The target is a helix-turn-helix transcriptional regulator from Fructobacillus.

Target sequence: MISFKSKYSWSIEEICKNVGFSRQTFEAHWRNHKWFPKPYFKSGNLVLYRGTKIEEFVEKIEKHGGV

Starting antibody Fv, numbered sequentially along each chain: VH: QVQLKESGPGLVAPSQSLSITCTVSGFSLTDVFVNWVRQPPEKGLEWLGMIFDDGYTDYNSALKSRLSITKDNSKSQVFLKMNSLQTDDTARYYCAMIRKGTVDEYWGQGTLVTVSA VL: NIMMTQSPSSLAVSAGEKVTMSCKSSQSVNVLGLNVAELAWYQQKPGQSPKLLIYWASNRASGVPDRFTGSGSGTDFTLTINSVQTEDLAVYYCHQSYRSQTFGGGTKLEIK

The predicted pose of the binder on its target:
Amino acid sequence: MISFKSKYSWSIEEICKNVGFSRQTFEAHWRNHKWFPKPYFKSGNLVLYRGTKIEEFVEKIEKHGGV
Amino acid sequence: QVQLKESGPGLVAPSQSLSITCTVSGFSLTDVFVNWVRQPPEKGLEWLGMIFDDGYTDYNSALKSRLSITKDNSKSQVFLKMNSLQTDDTARYYCAMIRKGTVDEYWGQGTLVTVSA
Amino acid sequence: NIMMTQSPSSLAVSAGEKVTMSCKSSQSVNVLGLNVAELAWYQQKPGQSPKLLIYWASNRASGVPDRFTGSGSGTDFTLTINSVQTEDLAVYYCHQSYRSQTFGGGTKLEIK
Repeated sequence: MISFKSKYSWSIEEICKNVGFSRQTFEAHWRNHKWFPKPYFKSGNLVLYRGTKIEEFVEKIEKHGGV
Repeated sequence: QVQLKESGPGLVAPSQSLSITCTVSGFSLTDVFVNWVRQPPEKGLEWLGMIFDDGYTDYNSALKSRLSITKDNSKSQVFLKMNSLQTDDTARYYCAMIRKGTVDEYWGQGTLVTVSA
Repeated sequence: NIMMTQSPSSLAVSAGEKVTMSCKSSQSVNVLGLNVAELAWYQQKPGQSPKLLIYWASNRASGVPDRFTGSGSGTDFTLTINSVQTEDLAVYYCHQSYRSQTFGGGTKLEIK
């Protein structure tokens, strides 16, 4: 798993591949988590997230256990 | 009322292709994820793949080269295609949906596909 | 690929007895950074479609009686039926969706 800061822009597929979990796990547990960032870009089915914001999310859930 | 109904060919010859349609009522296909699962007679469940609300697909890696899952949102239909059928592909084929953002899950009754000469 | 191993493959008990069955995954199915496992239990009664009983290891699905209890984390999971009823005759499957999706081989429960 590489740092999400290594890239400016992350697709859902790239996030799942980097963490190593299924898209279903992402949809169930990350995407709608109260701390998960909103996409910075959304057009049709293309959804992109800011790498630094994902990294902030990961750091926060690791520190607080998602609560 | 939510219903899922699979419609398939019943009997298929070896080496031919399987096409099954899952018709979904009660939700828009843009609000759901749809799984395909099969069960050979007197055996366990095998996940085949799924299609997400946005059309992204994920497949069982052992079967991926033979599978295609597509959908038509306007017709509320999800399609399973499997190529190069053999007798061990004989099974009951289910579609099952999950409402996006929830754990609510609904199954069709399944359709039996027999692969025989 | 995460393998799911269930035990026992079958068992028979009298109504009112407590039943425990095991599911073991070849890798952890705990979600990164969260205290939750992508582990479910399904019930399939004879001639019926599978029905979700337990999701995220320990949460009962809507309408599932409280006699059904799921527990465990990581790689080791248990389904318990505290007082078996005659209508609980079924095959029980565990299922992971953390990486791809995999069903266990099933545990067949019979009522004497």

All structures here are computed, so every effect on binding is a prediction rather than a measurement.

## Step 1: L:W56N

Owing to L:W56N, in CDR-L2, the complex is predicted to strengthen. (L: and H: mark the antibody's light and heavy chains; target residues have no prefix.) The tryptophan rests against the target's histidine H29, which the smaller asparagine only grazes, while L:E38 gains a hydrogen bond to T25. Removing the bulky ring may let that glutamate settle better against the target helix. The mutation is carried forward into the parent sequence, the best design so far.

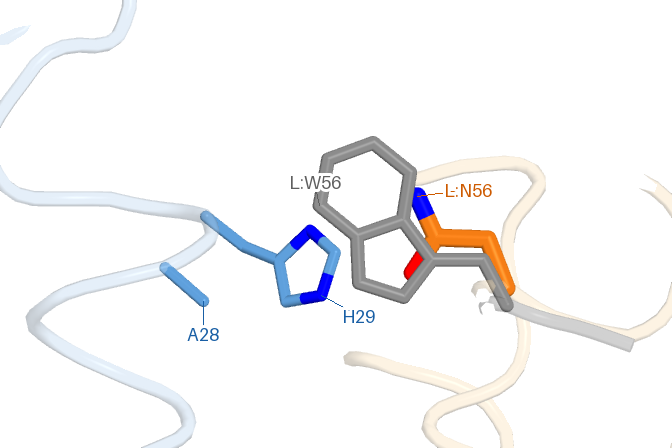
L:W56N beside target A28 and H29, with the old side chain in gray, the new one in orange and target residues in blue. In every panel, a dashed line is a polar contact in that particular model; the description keeps to bonds found in a majority of the models.

## Step 2: L:N35L

Computed against the parent sequence, L:N35L comes out flat for binding. In CDR-L1, the asparagine just brushes G65, whereas leucine lies against it. A loop glycine offers little surface to bury, which may be why the closer fit earns nothing. The asparagine stays.

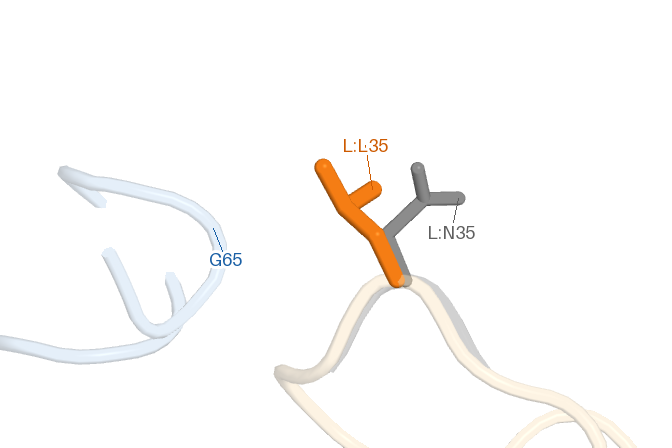
L:N35L with target G65.

## Step 3: L:G33P

As a variant of the parent sequence, L:G33P is a weaker predicted binder. Glycine only skims I61, E62, G65 and G66, while the proline ring nestles against W30, V58, I61 and E62, and L:V31 reaches F21. However, the neighboring L:L32 loses its hold on M1, V19 and W30. Proline restricts the backbone and seems to gain its contacts at that leucine's expense, so glycine remains.

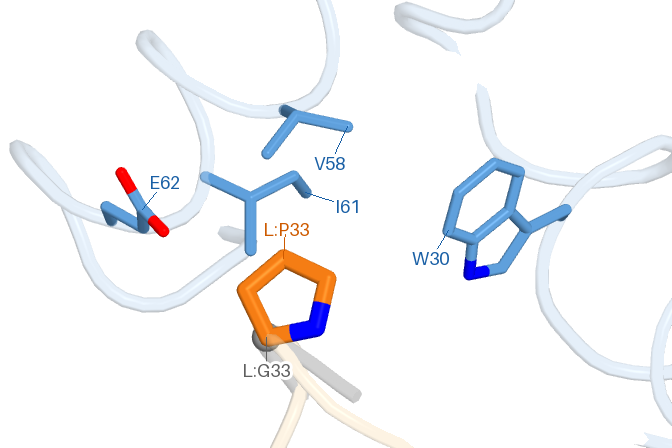
L:G33P with target W30, V58, I61 and E62.

## Step 4: L:L32Y

L:L32Y is a probable improvement in modeled binding. Tyrosine keeps the leucine's nonpolar contacts with M1, V19 and W30, and extends to E62. It also forms a hydrogen bond to E62 and a backbone-mediated one with W30. An aromatic ring tipped with a hydroxyl plausibly suits this hydrophobic patch with an acidic edge. L:Y32 joins the parent sequence.

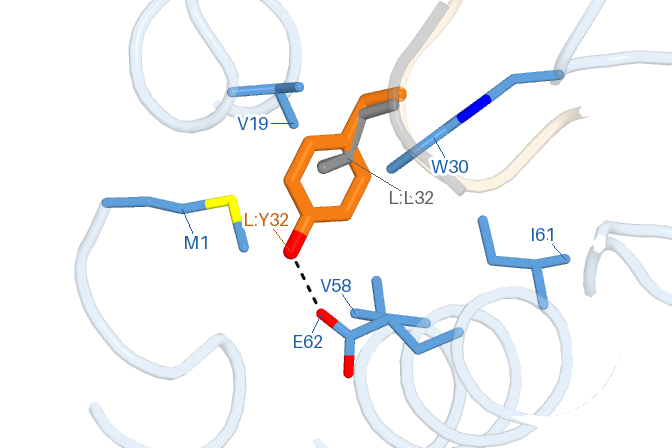
L:L32Y with target M1, V19, W30, V58, I61 and E62.

## Step 5: L:Y98L

With L:Y98L, in CDR-L3, the complex is expected to weaken. Leucine preserves the contact with F21 and the backbone hydrogen bonding to S22, but no longer leans on T25 as tyrosine does. Since the main-chain bonds survive, the shorter reach of the side chain is the likely cost. The mutation is dropped.

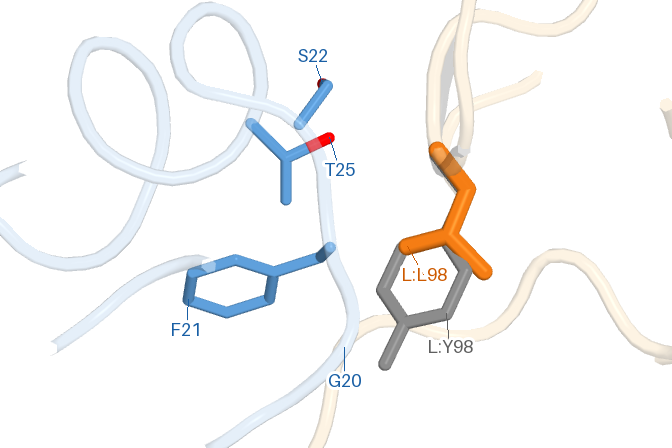
L:Y98L with target G20, F21, S22 and T25.

## Step 6: L:G33Q, L:V36Q and L:E38S

Compared with the parent sequence, L:G33Q, L:V36Q and L:E38S together compute as negative for binding. L:Q33 lies along I61 and E62, and L:Q36 adds a hydrogen bond to the contact valine makes with H29. L:S38 still bonds to T25, but gives up the glutamate's hydrogen bond to H29 and its close fit against both residues. Elsewhere, L:Y32 gains V58 but loses its backbone bond with W30, and L:R99 comes away from G20.

Shortening L:E38 or disturbing L:Y32 could each hurt, but the effects cannot be separated here. None of the mutations is kept.

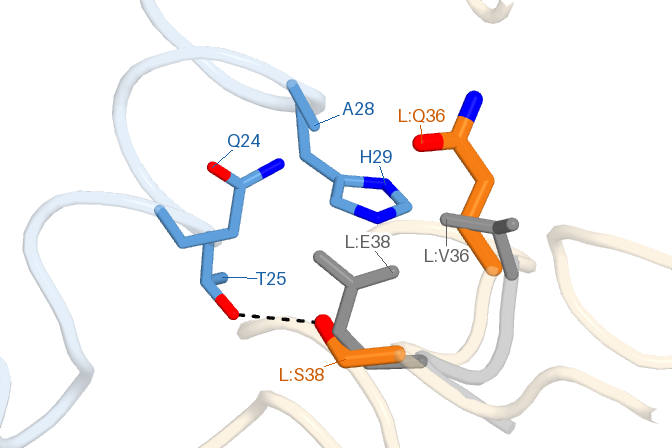
L:E38S and L:V36Q with target Q24, T25, A28 and H29.

## Step 7: L:G33P beside L:Y32

On the current parent sequence, L:G33P gives a binder predicted to be about equally effective. Proline again replaces glycine's glancing contacts with a snug fit against W30, V58 and I61. L:Y32 trades its packing against E62 for V58 while keeping its hydrogen bonds, and L:L34 loses touch with target H33.

The only sequence difference from step 3 is at position L:32, which suggests that tyrosine tolerates a rigid neighbor better than leucine does. With no net gain, the parent sequence is unchanged.

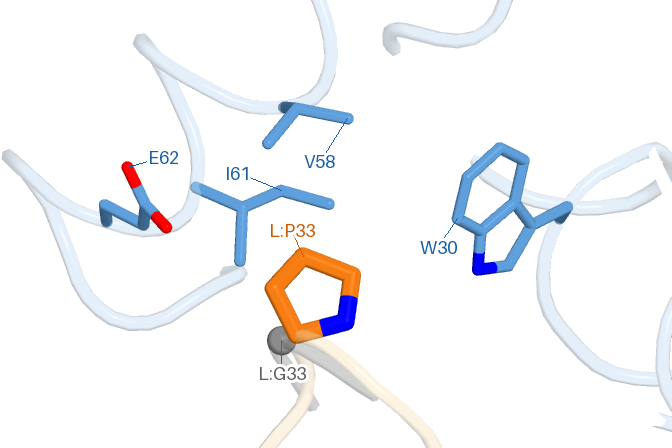
L:G33P with target W30, V58, I61 and E62.

## Step 8: L:Y32V

L:Y32V is a probable impairment to computed binding. Valine reaches only V19, forfeiting the tyrosine's contacts with M1, W30 and E62, hydrogen bonds included. L:L34 also slips off target H33. A short, branched side chain apparently cannot span this patch, in line with tyrosine's advantage over leucine. L:Y32 is retained.

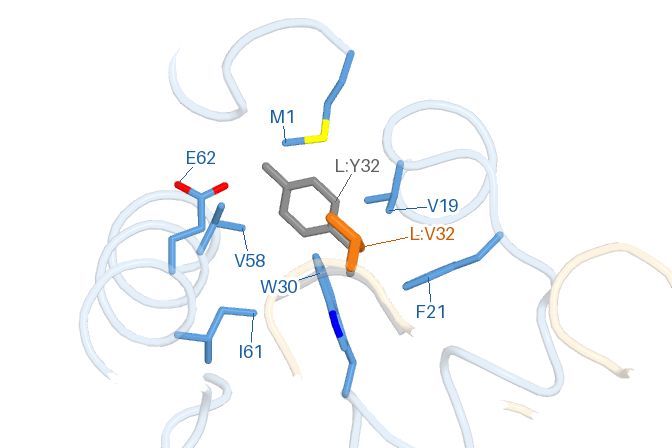
L:Y32V with target M1, V19, F21, W30, V58, I61 and E62.

## Step 9: L:N35S

After L:N35S, the modeled complex holds together about as well as before. Serine, like asparagine, makes only fleeting contact with G65, so exchanging these small polar side chains seems to leave the target's surroundings much the same. The mutation is not adopted.

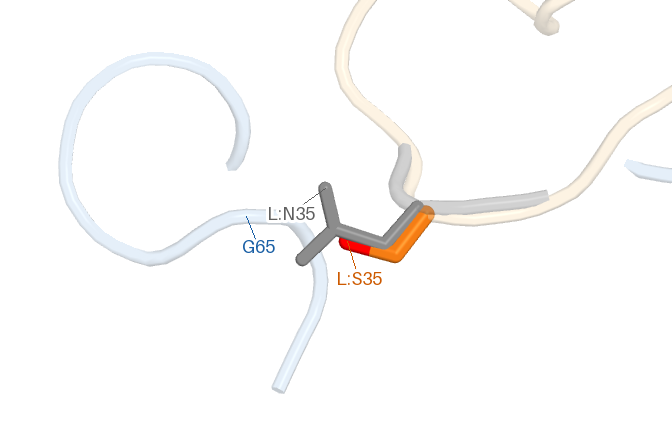
L:N35S with target G65.

## Step 10: L:N35L with L:Y32 present

Computed against a parent sequence that now carries L:Y32, L:N35L is again neutral for binding. Leucine turns the asparagine's light touch on G65 into close contact, this time with a hydrogen bond between the main chains. These additions bring no evident benefit, and the contacts do not show why. L:N35 stays.

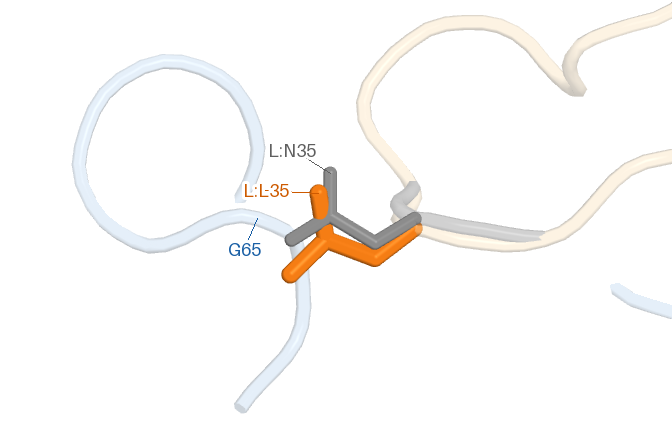
L:N35L with target G65.

## Step 11: H:Y56R

The H:Y56R variant, in CDR-H2, is expected to bind about as well as the parent sequence. Tyrosine lies against R23, whereas arginine forms a salt bridge with E13 and brings its own positive charge close to R23. The new attraction may be offset by that repulsion and the lost packing. Tyrosine is kept.

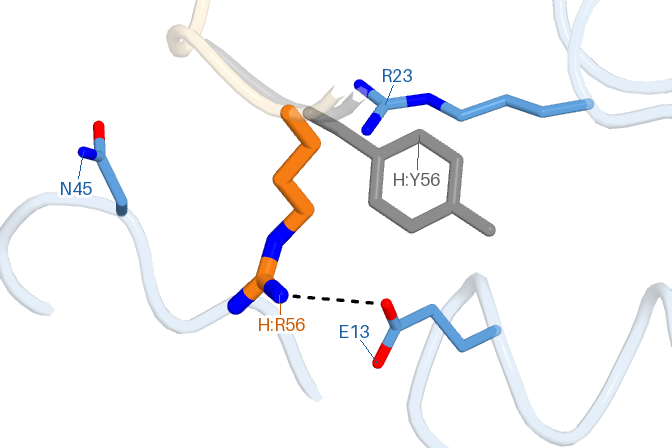
H:Y56R with target E13, R23 and N45.

## Step 12: L:S100G

L:S100G is probably a wash for predicted binding. Serine and glycine alike sit at the very edge of contact with S22, so the hydroxyl at this CDR-L3 position appears to contribute little. The parent sequence stands.

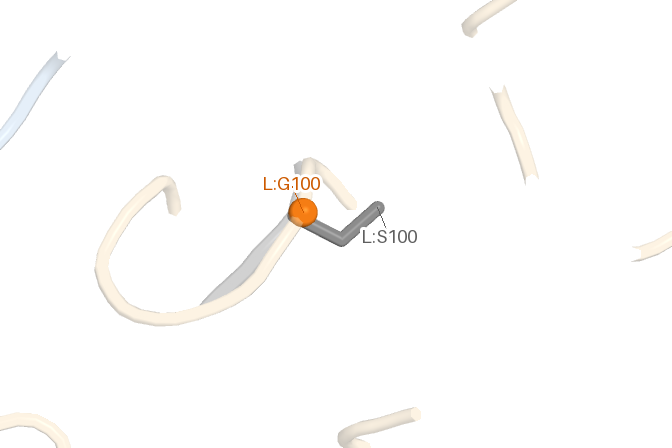
L:S100G, with no target residue near enough to be drawn.

## Step 13: H:Y56K, L:G33Q and L:N56G

Owing to H:Y56K, L:G33Q and L:N56G together, the complex is predicted to weaken sharply. H:K56 scarcely reaches R23, where tyrosine fits closely, and L:G56 loses even the asparagine's faint contact with H29. L:Q33 presses against I61 and E62. Meanwhile L:Y32 loses its backbone bond with W30 and its packing against E62, and L:L34 leaves target H33.

That bond with W30 disappears in both variants carrying L:Q33, hinting that glutamine unsettles its neighbor, although neither variant isolates the effect. The whole set is discarded.

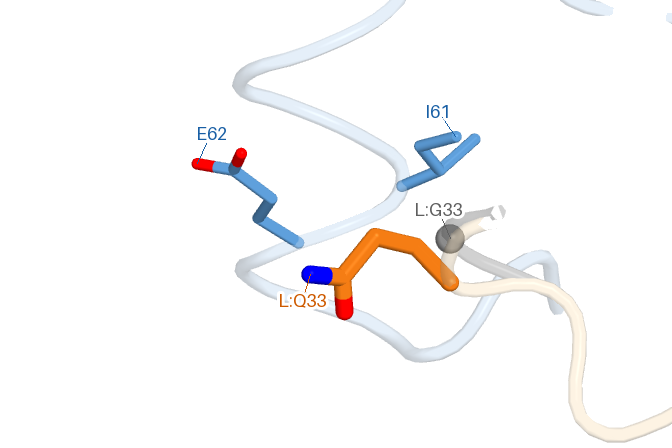
L:G33Q with target I61 and E62.

## Step 14: L:N35G

Set against the parent sequence, L:N35G computes as flat for binding. Glycine grazes G65 just as asparagine does. Taken with the serine and leucine results, this suggests that the side chain here matters little by itself. The mutation is left behind.

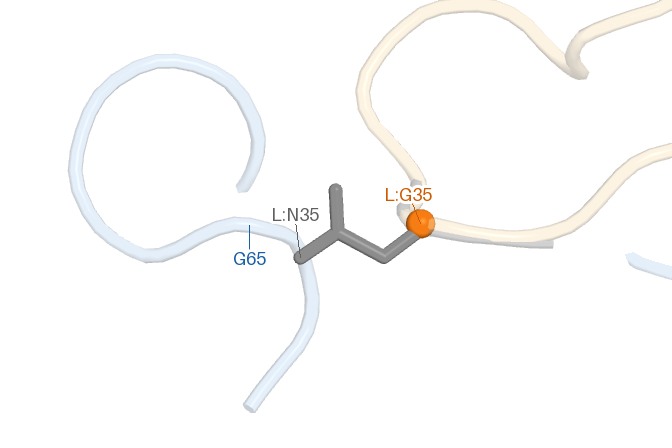
L:N35G with target G65.

## Step 15: L:G33P, L:N35L and L:Y98L

The variant combining L:G33P, L:N35L and L:Y98L is a stronger predicted binder than the parent sequence. Where glycine and asparagine make only marginal contact, L:P33 fits against W30, V58 and I61, and L:L35 covers G65 and G66, with a main-chain hydrogen bond to G66. L:L98 keeps F21 and the backbone bonds to S22 and, unlike in step 5, also holds T25. L:V31 gains F21 and L:Y32 gains V58. The tyrosine loses its packing against W30 and E62 but keeps its hydrogen bonds to them, and L:L34 loses target H33.

Individually, on this same parent sequence, L:G33P and L:N35L are neutral and L:Y98L is unfavorable, so the gain belongs to the combination. Perhaps the altered CDR-L1 seats the target a little differently, bringing T25 within the leucine's reach. All three mutations are kept.

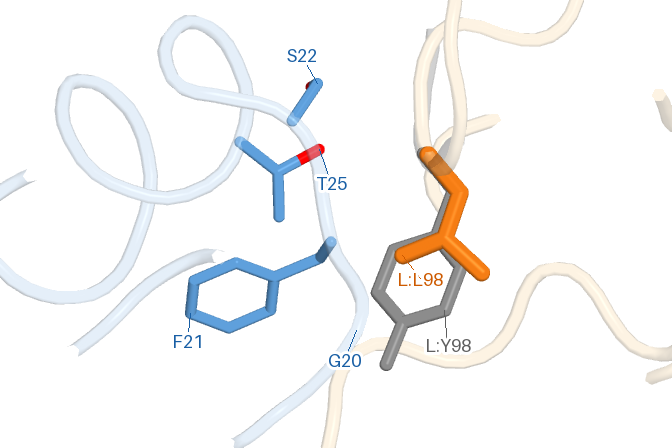
L:Y98L with target G20, F21, S22 and T25.

## The final design and what the target favors

The best design is the one from step 15, carrying L:L32Y, L:G33P, L:N35L, L:W56N and L:Y98L. Its predicted binding is far better than that of the starting Fv, and its interface is modeled with confidence.

Final sequence: VH: QVQLKESGPGLVAPSQSLSITCTVSGFSLTDVFVNWVRQPPEKGLEWLGMIFDDGYTDYNSALKSRLSITKDNSKSQVFLKMNSLQTDDTARYYCAMIRKGTVDEYWGQGTLVTVSA VL: NIMMTQSPSSLAVSAGEKVTMSCKSSQSVNVYPLLVAELAWYQQKPGQSPKLLIYNASNRASGVPDRFTGSGSGTDFTLTINSVQTEDLAVYYCHQSLRSQTFGGGTKLEIK

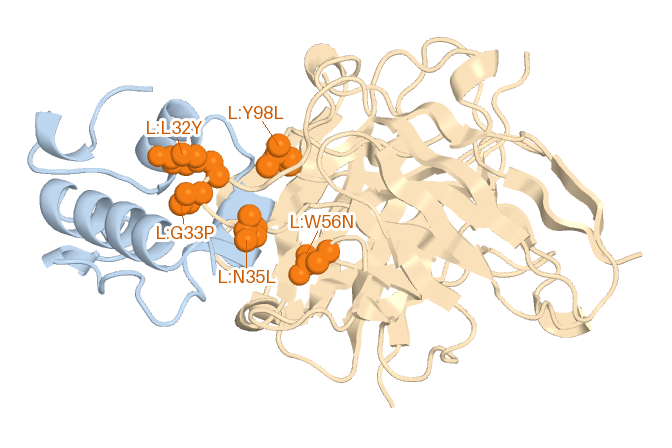
The whole final complex, with the target in pale blue, the binder in pale orange and side chains that differ from the start as orange spheres.

The predictions favor a largely hydrophobic CDR-L1 spread over M1, V19, F21, W30, V58 and I61. The clearest preference is at L:32, where tyrosine, large and able to hydrogen bond to E62, outperforms leucine and valine. Around T25 and H29, the favored design has nonpolar L:V31, L:L34 and L:V36, a hydrogen-bonding glutamate at L:38, and asparagine rather than tryptophan at L:56. In CDR-L3, L:S97 and position L:98 hold S22 through backbone hydrogen bonds, and the side chain at L:98 does best when it reaches both F21 and T25.

On the heavy chain, acidic H:D53 and H:D54 pair with R23, while aromatic H:F33, H:F52 and H:Y56 cover R23, Q24 and E27. Of these, only H:56 is varied, and a positive charge there brings no predicted gain.

The models argue against shrinking L:Y32, against placing L:P33 beside a leucine at L:32, and against both tested combinations containing L:Q33. They favor proline at L:33 and leucines at L:35 and L:98 as a set, although none of these helps alone.